Target, a response regulator from Salinarimonas soli: MTVTVLFVEDDPDLRDVIAYELDLAGFKVLTAGTGEEALEILRERPGAVDWLFTDIRLPGLIDGWRVADEFRFTYPLRPVIFATGAAQERSRDMIESLFMRKPYRASEIVSAFHVLREGWFSCGDDVEALRHIKQRPLGPKLSWAPPGEEPAVAGWKA

Starting minibinder: SKKDEKLIKEKQEIAQILLAMVSALKKIYEEYSDALSPGQKKSIRVAIMELLSIYIEVMLEKNALQ

A model of the two together, with the target as the first chain:
Amino acid sequence: MTVTVLFVEDDPDLRDVIAYELDLAGFKVLTAGTGEEALEILRERPGAVDWLFTDIRLPGLIDGWRVADEFRFTYPLRPVIFATGAAQERSRDMIESLFMRKPYRASEIVSAFHVLREGWFSCGDDVEALRHIKQRPLGPKLSWAPPGEEPAVAGWKA
Amino acid sequence: SKKDEKLIKEKQEIAQILLAMVSALKKIYEEYSDALSPGQKKSIRVAIMELLSIYIEVMLEKNALQ
Repeated sequence: MTVTVLFVEDDPDLRDVIAYELDLAGFKVLTAGTGEEALEILRERPGAVDWLFTDIRLPGLIDGWRVADEFRFTYPLRPVIFATGAAQERSRDMIESLFMRKPYRASEIVSAFHVLREGWFSCGDDVEALRHIKQRPLGPKLSWAPPGEEPAVAGWKA
Repeated sequence: SKKDEKLIKEKQEIAQILLAMVSALKKIYEEYSDALSPGQKKSIRVAIMELLSIYIEVMLEKNALQ
């Protein structure tokens, strides 16, 4: 199955390079240079976008938060991946999104997207997947990383 | 190395558990939606994405060992 990504990036050179690399990796990529253009794509092609990949800061009046709100309103379980800078590292509490820390290389994006695609199709809705959980519980405290740690690979922690 | 082989296996096991948890949360969200408050629904969506984030990190680390 082909995953369709809406990639929202205002730098035309970066937008073209990343879209090209994702296309070579087997993703269908729709691009937008502004939040307004992204919203137009979402409204004109309902259901066509599987994942939203967007900068938070965009030119004009519509930022990445607003594009994500529109996307999640209709498709609440479809991934949103934000590209964030150091100054925007701190996310708001209870944000149902994935984050990729800038700066990144196209190869880091492709690597992360391959892994996400593999997991996305492997999850299924089959409860029997739980039968393979070992007798080592995750524990009552699910604390993995201190706040503010820099991701080492593809904008995620190493 | 033999140390790397054990670590690769453990990371794969962790990744499978994380995906199973995501699958269970998606089932709750989709099949029991009417029994959940809007706040509970948001919390489940957040949990799904946090688990996927950890899954991605673990798998990237595993792949770097290979």

The site combined a largely hydrophobic helical surface, from Ser111 to Leu130, with the Leu98 strand and the loops around Leu77 and Glu96. Two binder helices lay against it. Below, residues numbered up to 66 belong to the binder and higher ones to the target. All structures and binding effects here were computed, not measured in a lab. Each round edited the template, meaning the best design so far.

## Round 1: positions 29, 57 and 60

In Y29A+E57K+L60A, the original Tyr29 had rested on Pro76 and Leu77, Leu60 on Ser111 and Ala112, and Glu57 had no stable partner. Predicted binding fell far behind the template's, and no reliable binding mode emerged. Trimming contacts at both ends of the site probably hurt, though the edits could not be separated.

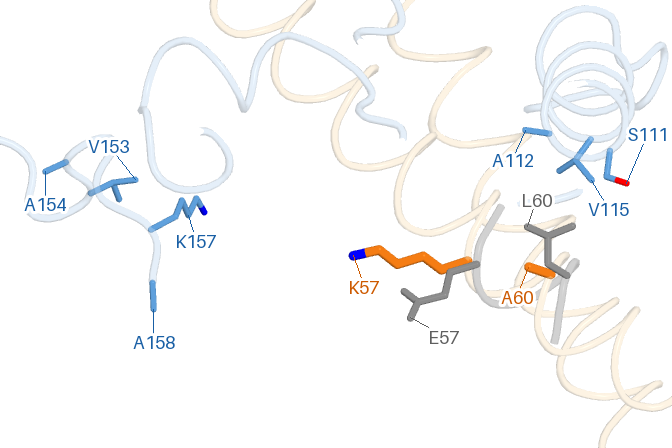
L60A and E57K near target Ser111, Ala112 and Val115, with old side chains gray, new ones orange and target residues blue. Each close-up shows one of several predicted models, with close polar atoms joined by dashes; a bond that most other predictions lack is treated as absent in the text.

## Round 2: position 57

E57P replaced that unpartnered glutamate in helix 2. Put simply, the binder was predicted to stick less tightly. Pro57 found no partner either, and Ser23 lost its hydrogen bond to the Cys123 backbone. Proline lacks the amide hydrogen a helix needs, so it may have distorted the scaffold.

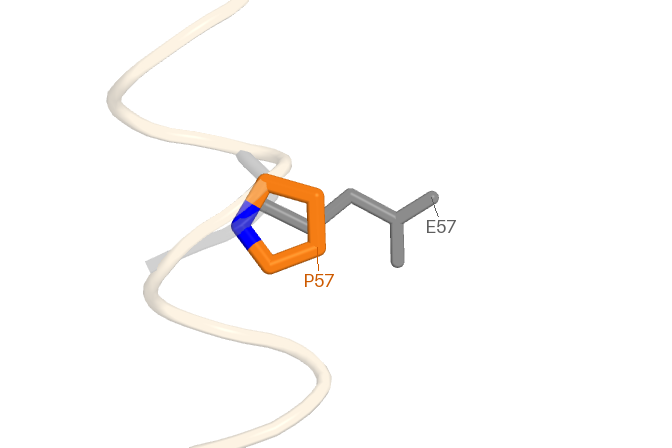
E57P, with the old binder overlaid on the new pose and no target residue close enough to draw.

## Round 3: positions 20 and 53

A20F+S53F changed Ala20, which sat against Ala129 and Leu130, and Ser53, which grazed Leu98. The pair weakened modelled binding. Phe20 only brushed Asp126, Phe53 did no more than the serine, and Met49 came off Leu98. One or both rings were probably too bulky to seat.

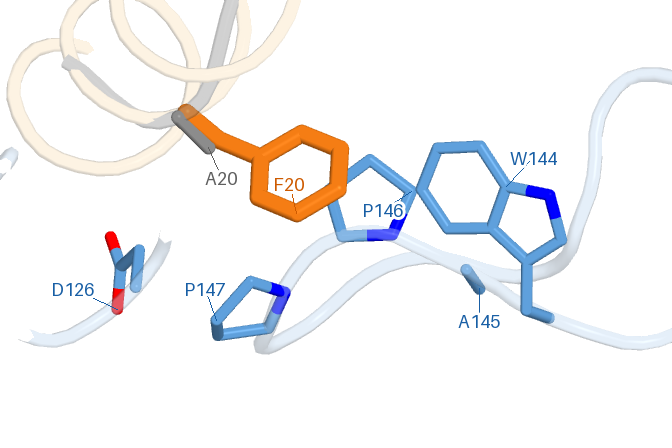
A20F near target Asp126 and Trp144, with the old binder overlaid on the new pose.

## Round 4: position 45

R45Y replaced an arginine that lay along Pro76, Leu77 and Glu96 and formed a salt bridge with the last. The predicted grip loosened drastically, leaving no dependable pose. Tyrosine offered neither a positive charge nor a flexible stem, and both likely mattered here.

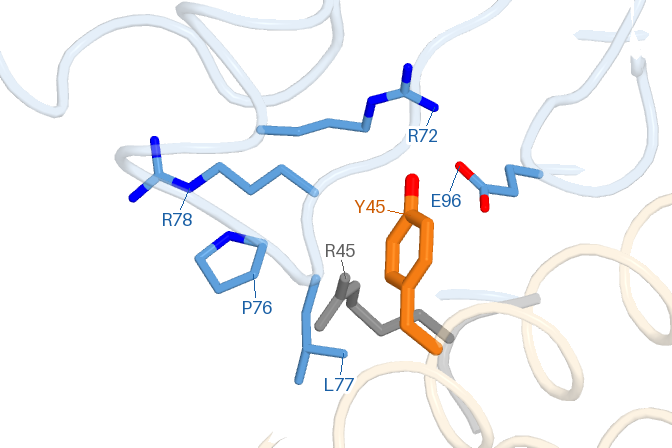
R45Y beside target Pro76, Leu77 and Glu96.

## Round 5: position 13

E13K reversed a charge in helix 1 that had no lasting target contact. Computed binding resembled the template's. Lys13 stayed unengaged too, presumably why the charge made little difference.

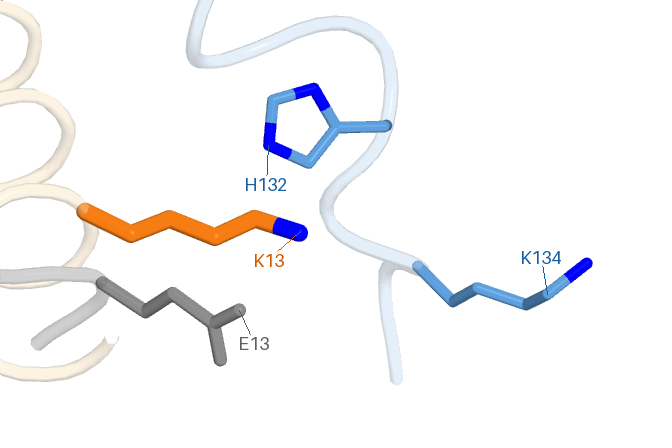
E13K near target His132 and Lys134.

## Round 6: position 49

M49F changed the helix 2 methionine lying across Glu96, Ser97 and Leu98. This binder was predicted to stick more tightly and became the template. Phe49 kept those neighbours and also reached Leu77 and Pro79. Its flat, rigid ring seemed to fill the space between the two loops better than methionine had.

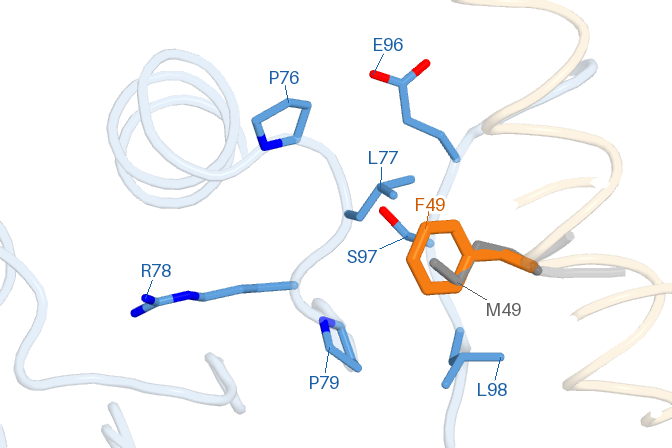
M49F among target Leu77, Pro79, Glu96, Ser97 and Leu98.

## Round 7: positions 17 and 45

I17S+R45D removed Ile17, which touched Ile133, and Arg45, the partner of Glu96. Together they severely weakened predicted binding. Ser17 held no contact, Asp45 put a negative charge beside Glu96, and Phe49 slipped off Leu77. Trading attraction for repulsion was the likeliest cause, consistent with round 4, although I17S may have contributed.

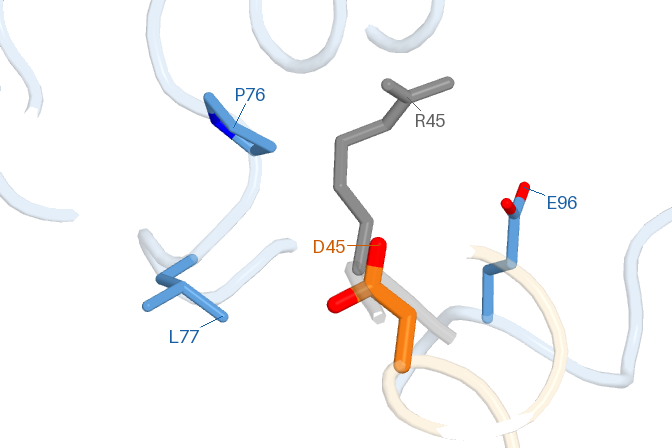
R45D facing target Pro76, Leu77 and Glu96.

## Round 8: position 49

F49W enlarged the ring set among Leu77, Pro79 and residues 96 to 98. The modelled grip loosened. Trp49 reached Arg78 and Trp120 but left Ser97. Elsewhere, Tyr29 lost Pro76, Val46 lost Glu96, and Ile56 exchanged Ala112 for Trp156. The indole apparently overfilled the space and nudged its neighbours out of place.

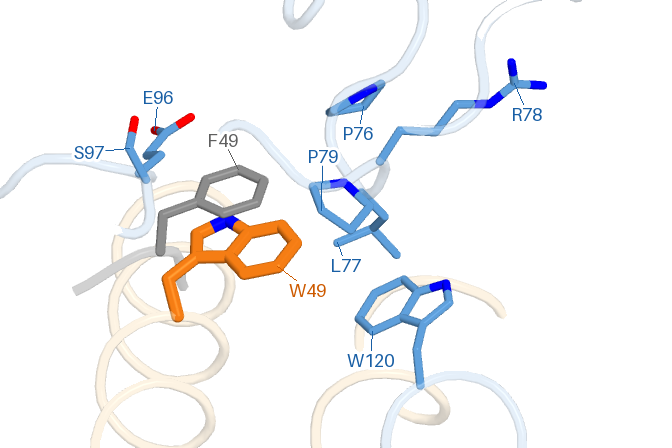
F49W among target Leu77, Arg78, Pro79, Glu96 and Trp120.

## Round 9: positions 16, 26 and 56

Before Q16V+K26R+I56V, Gln16 had no regular partner, Lys26 skimmed Leu77, Trp120 and Cys123, and Ile56 pressed on Ala112, Val115 and Leu116. Predicted binding was about level with the template's, so the edits were dropped. Val16 stayed free, Arg26 leaned on Cys123 and hydrogen-bonded to the Trp120 backbone, and Val56 kept the isoleucine's partners. Either each edit mattered little or their effects cancelled.

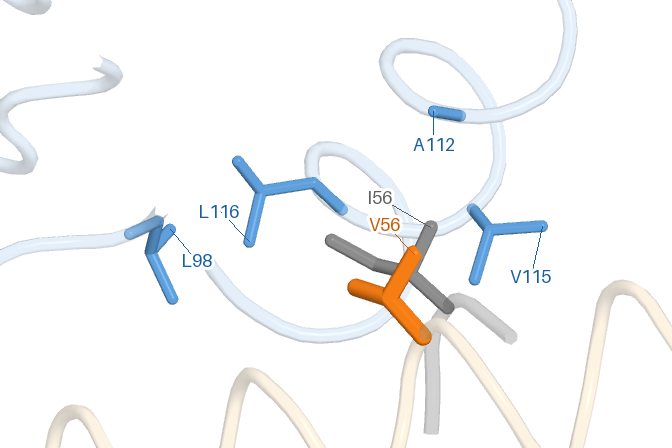
I56V against target Leu98, Ala112, Val115 and Leu116.

## Round 10: position 17

I17L swapped the isoleucine touching Ile133 for its isomer. The binder was expected to stick much as before. Leu17 let go of Ile133, and Ser23 no longer nestled against Cys123. The Ile133 contact therefore looked dispensable, pointing further toward R45D as the trouble in round 7.

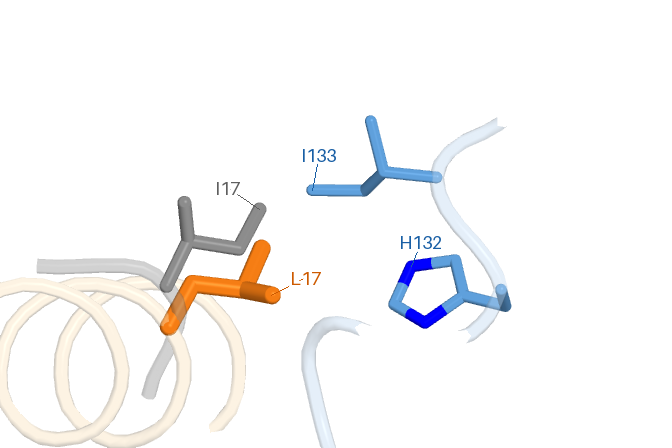
I17L near target His132 and Ile133.

## Round 11: position 60

L60G removed the side chain covering Ser111 and Ala112. This weakened computed binding. Gly60 made no lasting contact, while Ile56 lost Ala112 and Phe49 lost Leu77. Leucine probably anchored this end of helix 2, and glycine's flexibility may have added to the cost.

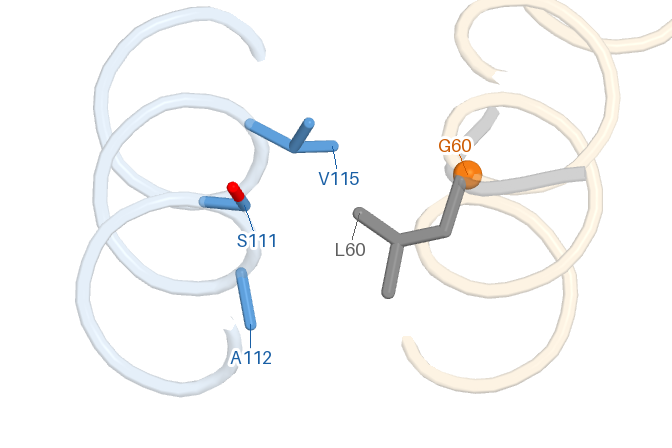
L60G opposite target Ser111, Ala112 and Val115.

## Round 12: positions 19 and 20

L19S+A20V changed Leu19, which lay over Gly119, and Ala20, next to Ala129 and Leu130. The predicted grip tightened, making this the template.

Ser19 only grazed Ser122 and Asp126, while Val20 settled against Asp126 and Leu130. Ser23 left Cys123 and Tyr29 left Pro76, but Trp120 gained a backbone hydrogen bond from Lys26 and packing from Ile48 and Phe49. Closer engagement of that tryptophan may explain the gain, though neither edit was tested alone.

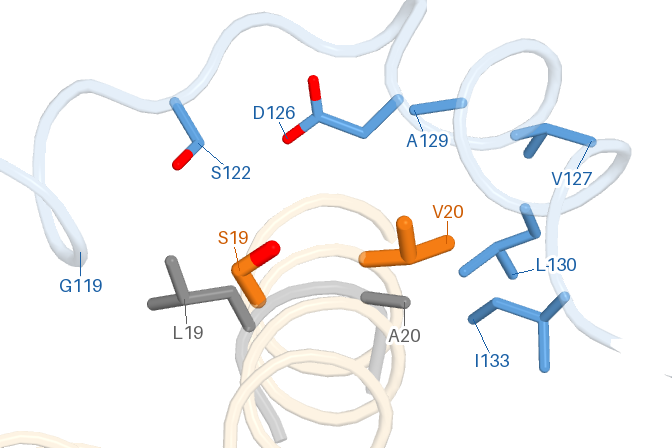
A20V and L19S near target Gly119, Ser122, Asp126 and Leu130.

## Round 13: positions 46 and 49

V46D+F49R replaced Val46, which rested on Ile95, and Phe49, now touching Leu77, Pro79, Glu96, Leu98 and Trp120. Modelled binding trailed the template's badly, with no trustworthy pose. Burying charges against these mostly nonpolar partners would mean stripping away their water, and either edit could have been responsible.

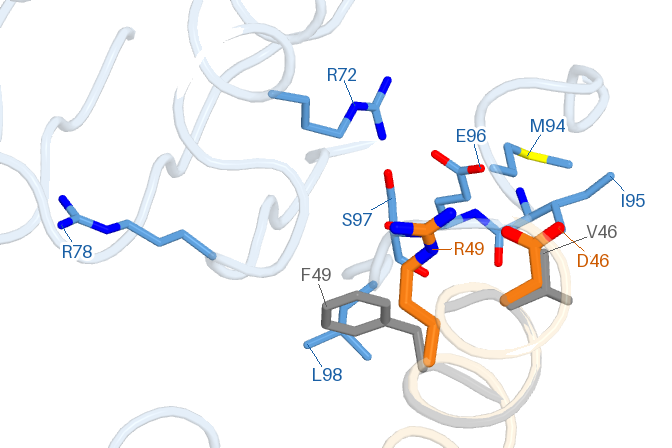
F49R and V46D near target Ile95, Glu96 and Leu98, with the variant overlaid on the earlier design's pose.

## Round 14: positions 17, 20 and 60

I17M+V20W+L60Q altered Ile17 by Ile133, Val20 by Asp126 and Leu130, and Leu60 by Ser111 and Ala112. The binder was predicted to stick far less tightly, and its placement became uncertain. Crowding by Trp20 would echo round 3, and a polar Gln60 may have given up the packing lost in round 11, but both remained only suspects.

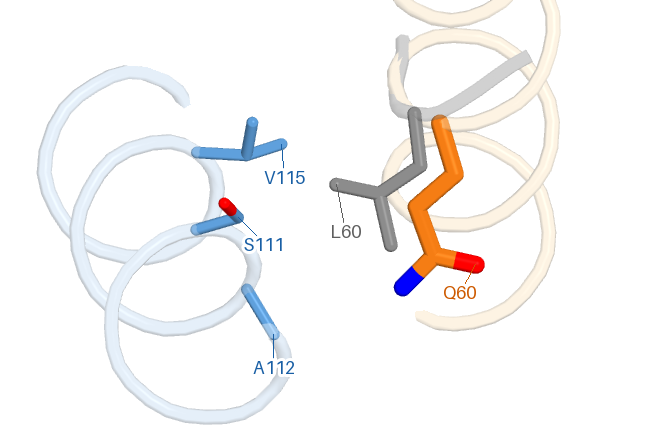
L60Q near target Ser111, Ala112 and Val115, with the variant overlaid on the earlier design's pose.

## Round 15: positions 48 and 49

I48M+F49L changed Ile48, which leaned on Trp120, and Phe49, which spanned from that tryptophan to the loops. The pair sharply weakened predicted binding and gave no convincing pose. Both replacements were hydrophobic, so shape probably mattered: leucine lacked the ring's reach, and methionine was floppier than isoleucine. Since methionine had been workable at 49, losing the ring may not have been the whole explanation.

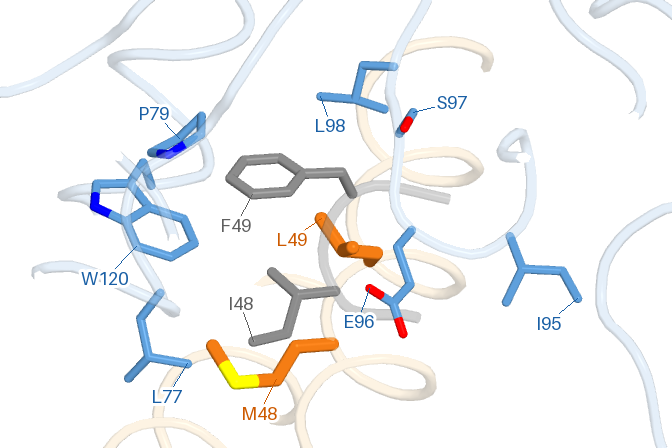
F49L and I48M near target Leu77, Pro79, Leu98 and Trp120.

## Round 16: positions 19, 21 and 23

Going into S19L+M21R+S23G, Ser19 brushed Ser122 and Asp126, Met21 had no steady partner, and Ser23 hydrogen-bonded to the Ser122 backbone. The computed grip tightened, and this variant became the template.

The restored Leu19 covered Gly119 and Cys123, Arg21 stayed unengaged, and Gly23 lightly touched Cys123, Gly124 and Val127. Ile17 left Ile133. Leucine's packing, perhaps with glycine allowing the helices to approach, plausibly outweighed the lost hydrogen bond, but no edit could be credited individually.

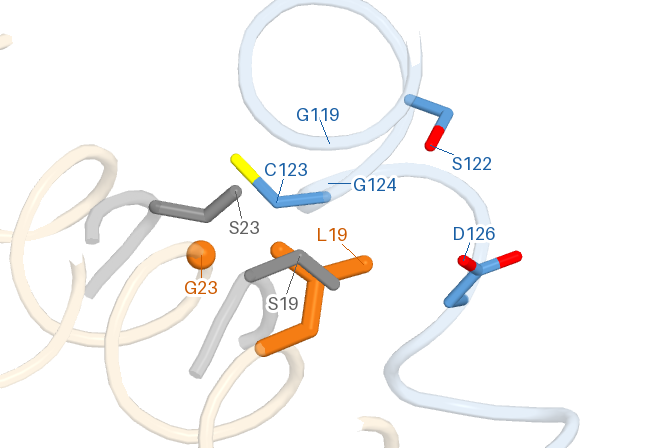
S19L and S23G along target Gly119, Ser122, Cys123 and Gly124.

## Round 17: position 18

L18A shortened a helix 1 leucine with no consistent target contact. Predicted binding resembled the template's, and the edit was not kept. The pose shifted, bringing Ala18 just within reach of Leu138 and Val20 onto Ile133, evidently without net benefit.

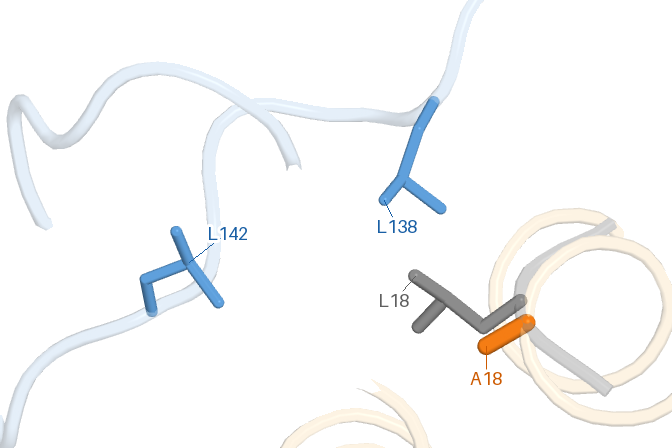
L18A near target Leu138 and Leu142.

## Round 18: positions 42, 45 and 51

K42R+R45K+L51F changed Lys42, which grazed Glu96, Arg45, its salt-bridge partner, and Leu51, which had no stable contact. The binder was predicted to stick about as before, so the template stood.

Arg42 and Lys45 both formed salt bridges with Glu96, and Lys45 retained Pro76 and Leu77. Phe51 stayed off the target, and Phe49 lost Leu77. Lysine seemed an adequate substitute at 45, at least alongside Arg42, but the added bridge brought no evident gain.

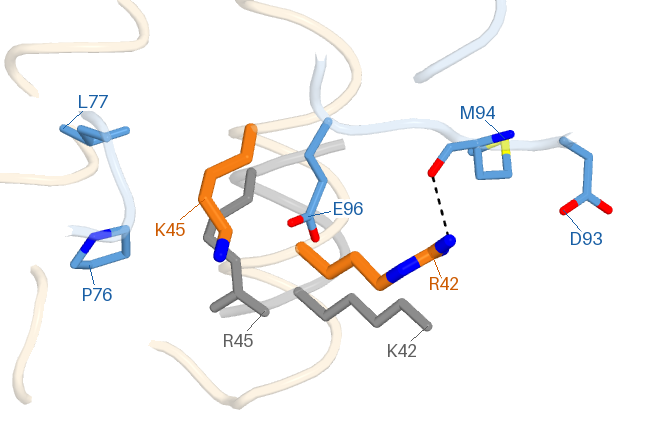
R45K and K42R near target Pro76, Leu77 and Glu96.

## The final design

The best design overall came from round 16: SKKDEKLIKEKQEIAQILLVRVGALKKIYEEYSDALSPGQKKSIRVAIFELLSIYIEVMLEKNALQ

It differed from the start by A20V+M21R+S23G+M49F, position 19 having returned to leucine. Its predicted binding was far better than the starting binder's, with a confidently modelled interface.

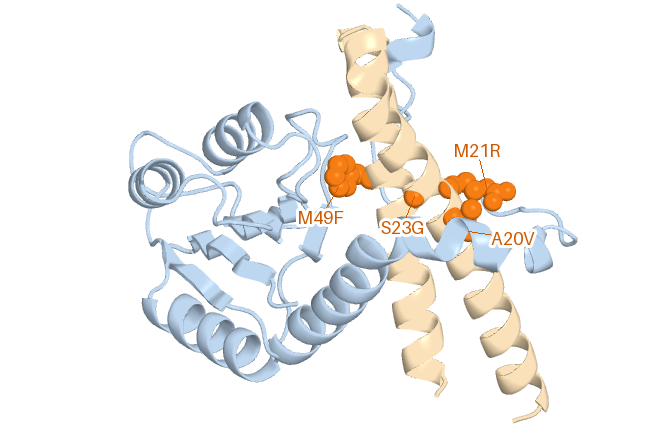
The final complex, with the target pale blue, the binder pale orange and side chains differing from the start as orange spheres.

## What this target wants

The predictions favored two features on helix 2 most clearly: a long, positive side chain at 45, pairing with Glu96 while lying along Pro76 and Leu77, and phenylalanine at 49, bridging the loops, Leu98 and Trp120. Phenylalanine beat both methionine and tryptophan there.

Around them, the favored design kept hydrophobic packing: Val46 on Ile95, Ile48 and Leu52 on Trp120, Tyr55, Ile56 and Met59 around Val115, and Leu60 on Ser111 and Ala112. On helix 1 it had Leu19 over Gly119 and Cys123, a compact Val20 at Leu130, Lys26 bonded to the Trp120 backbone, and Tyr29 and Glu30 at Leu77. Most of these were never tested singly. Positions 13, 17 and 18 tolerated the single edits tried.

The predictions argued against tyrosine or an acid at 45, proline at 57 and glycine at 60. With less certainty, since the edits came in groups, they also disfavored large aromatics at 20, charges at 46 and 49, and reshaping the Ile48 and Phe49 pair.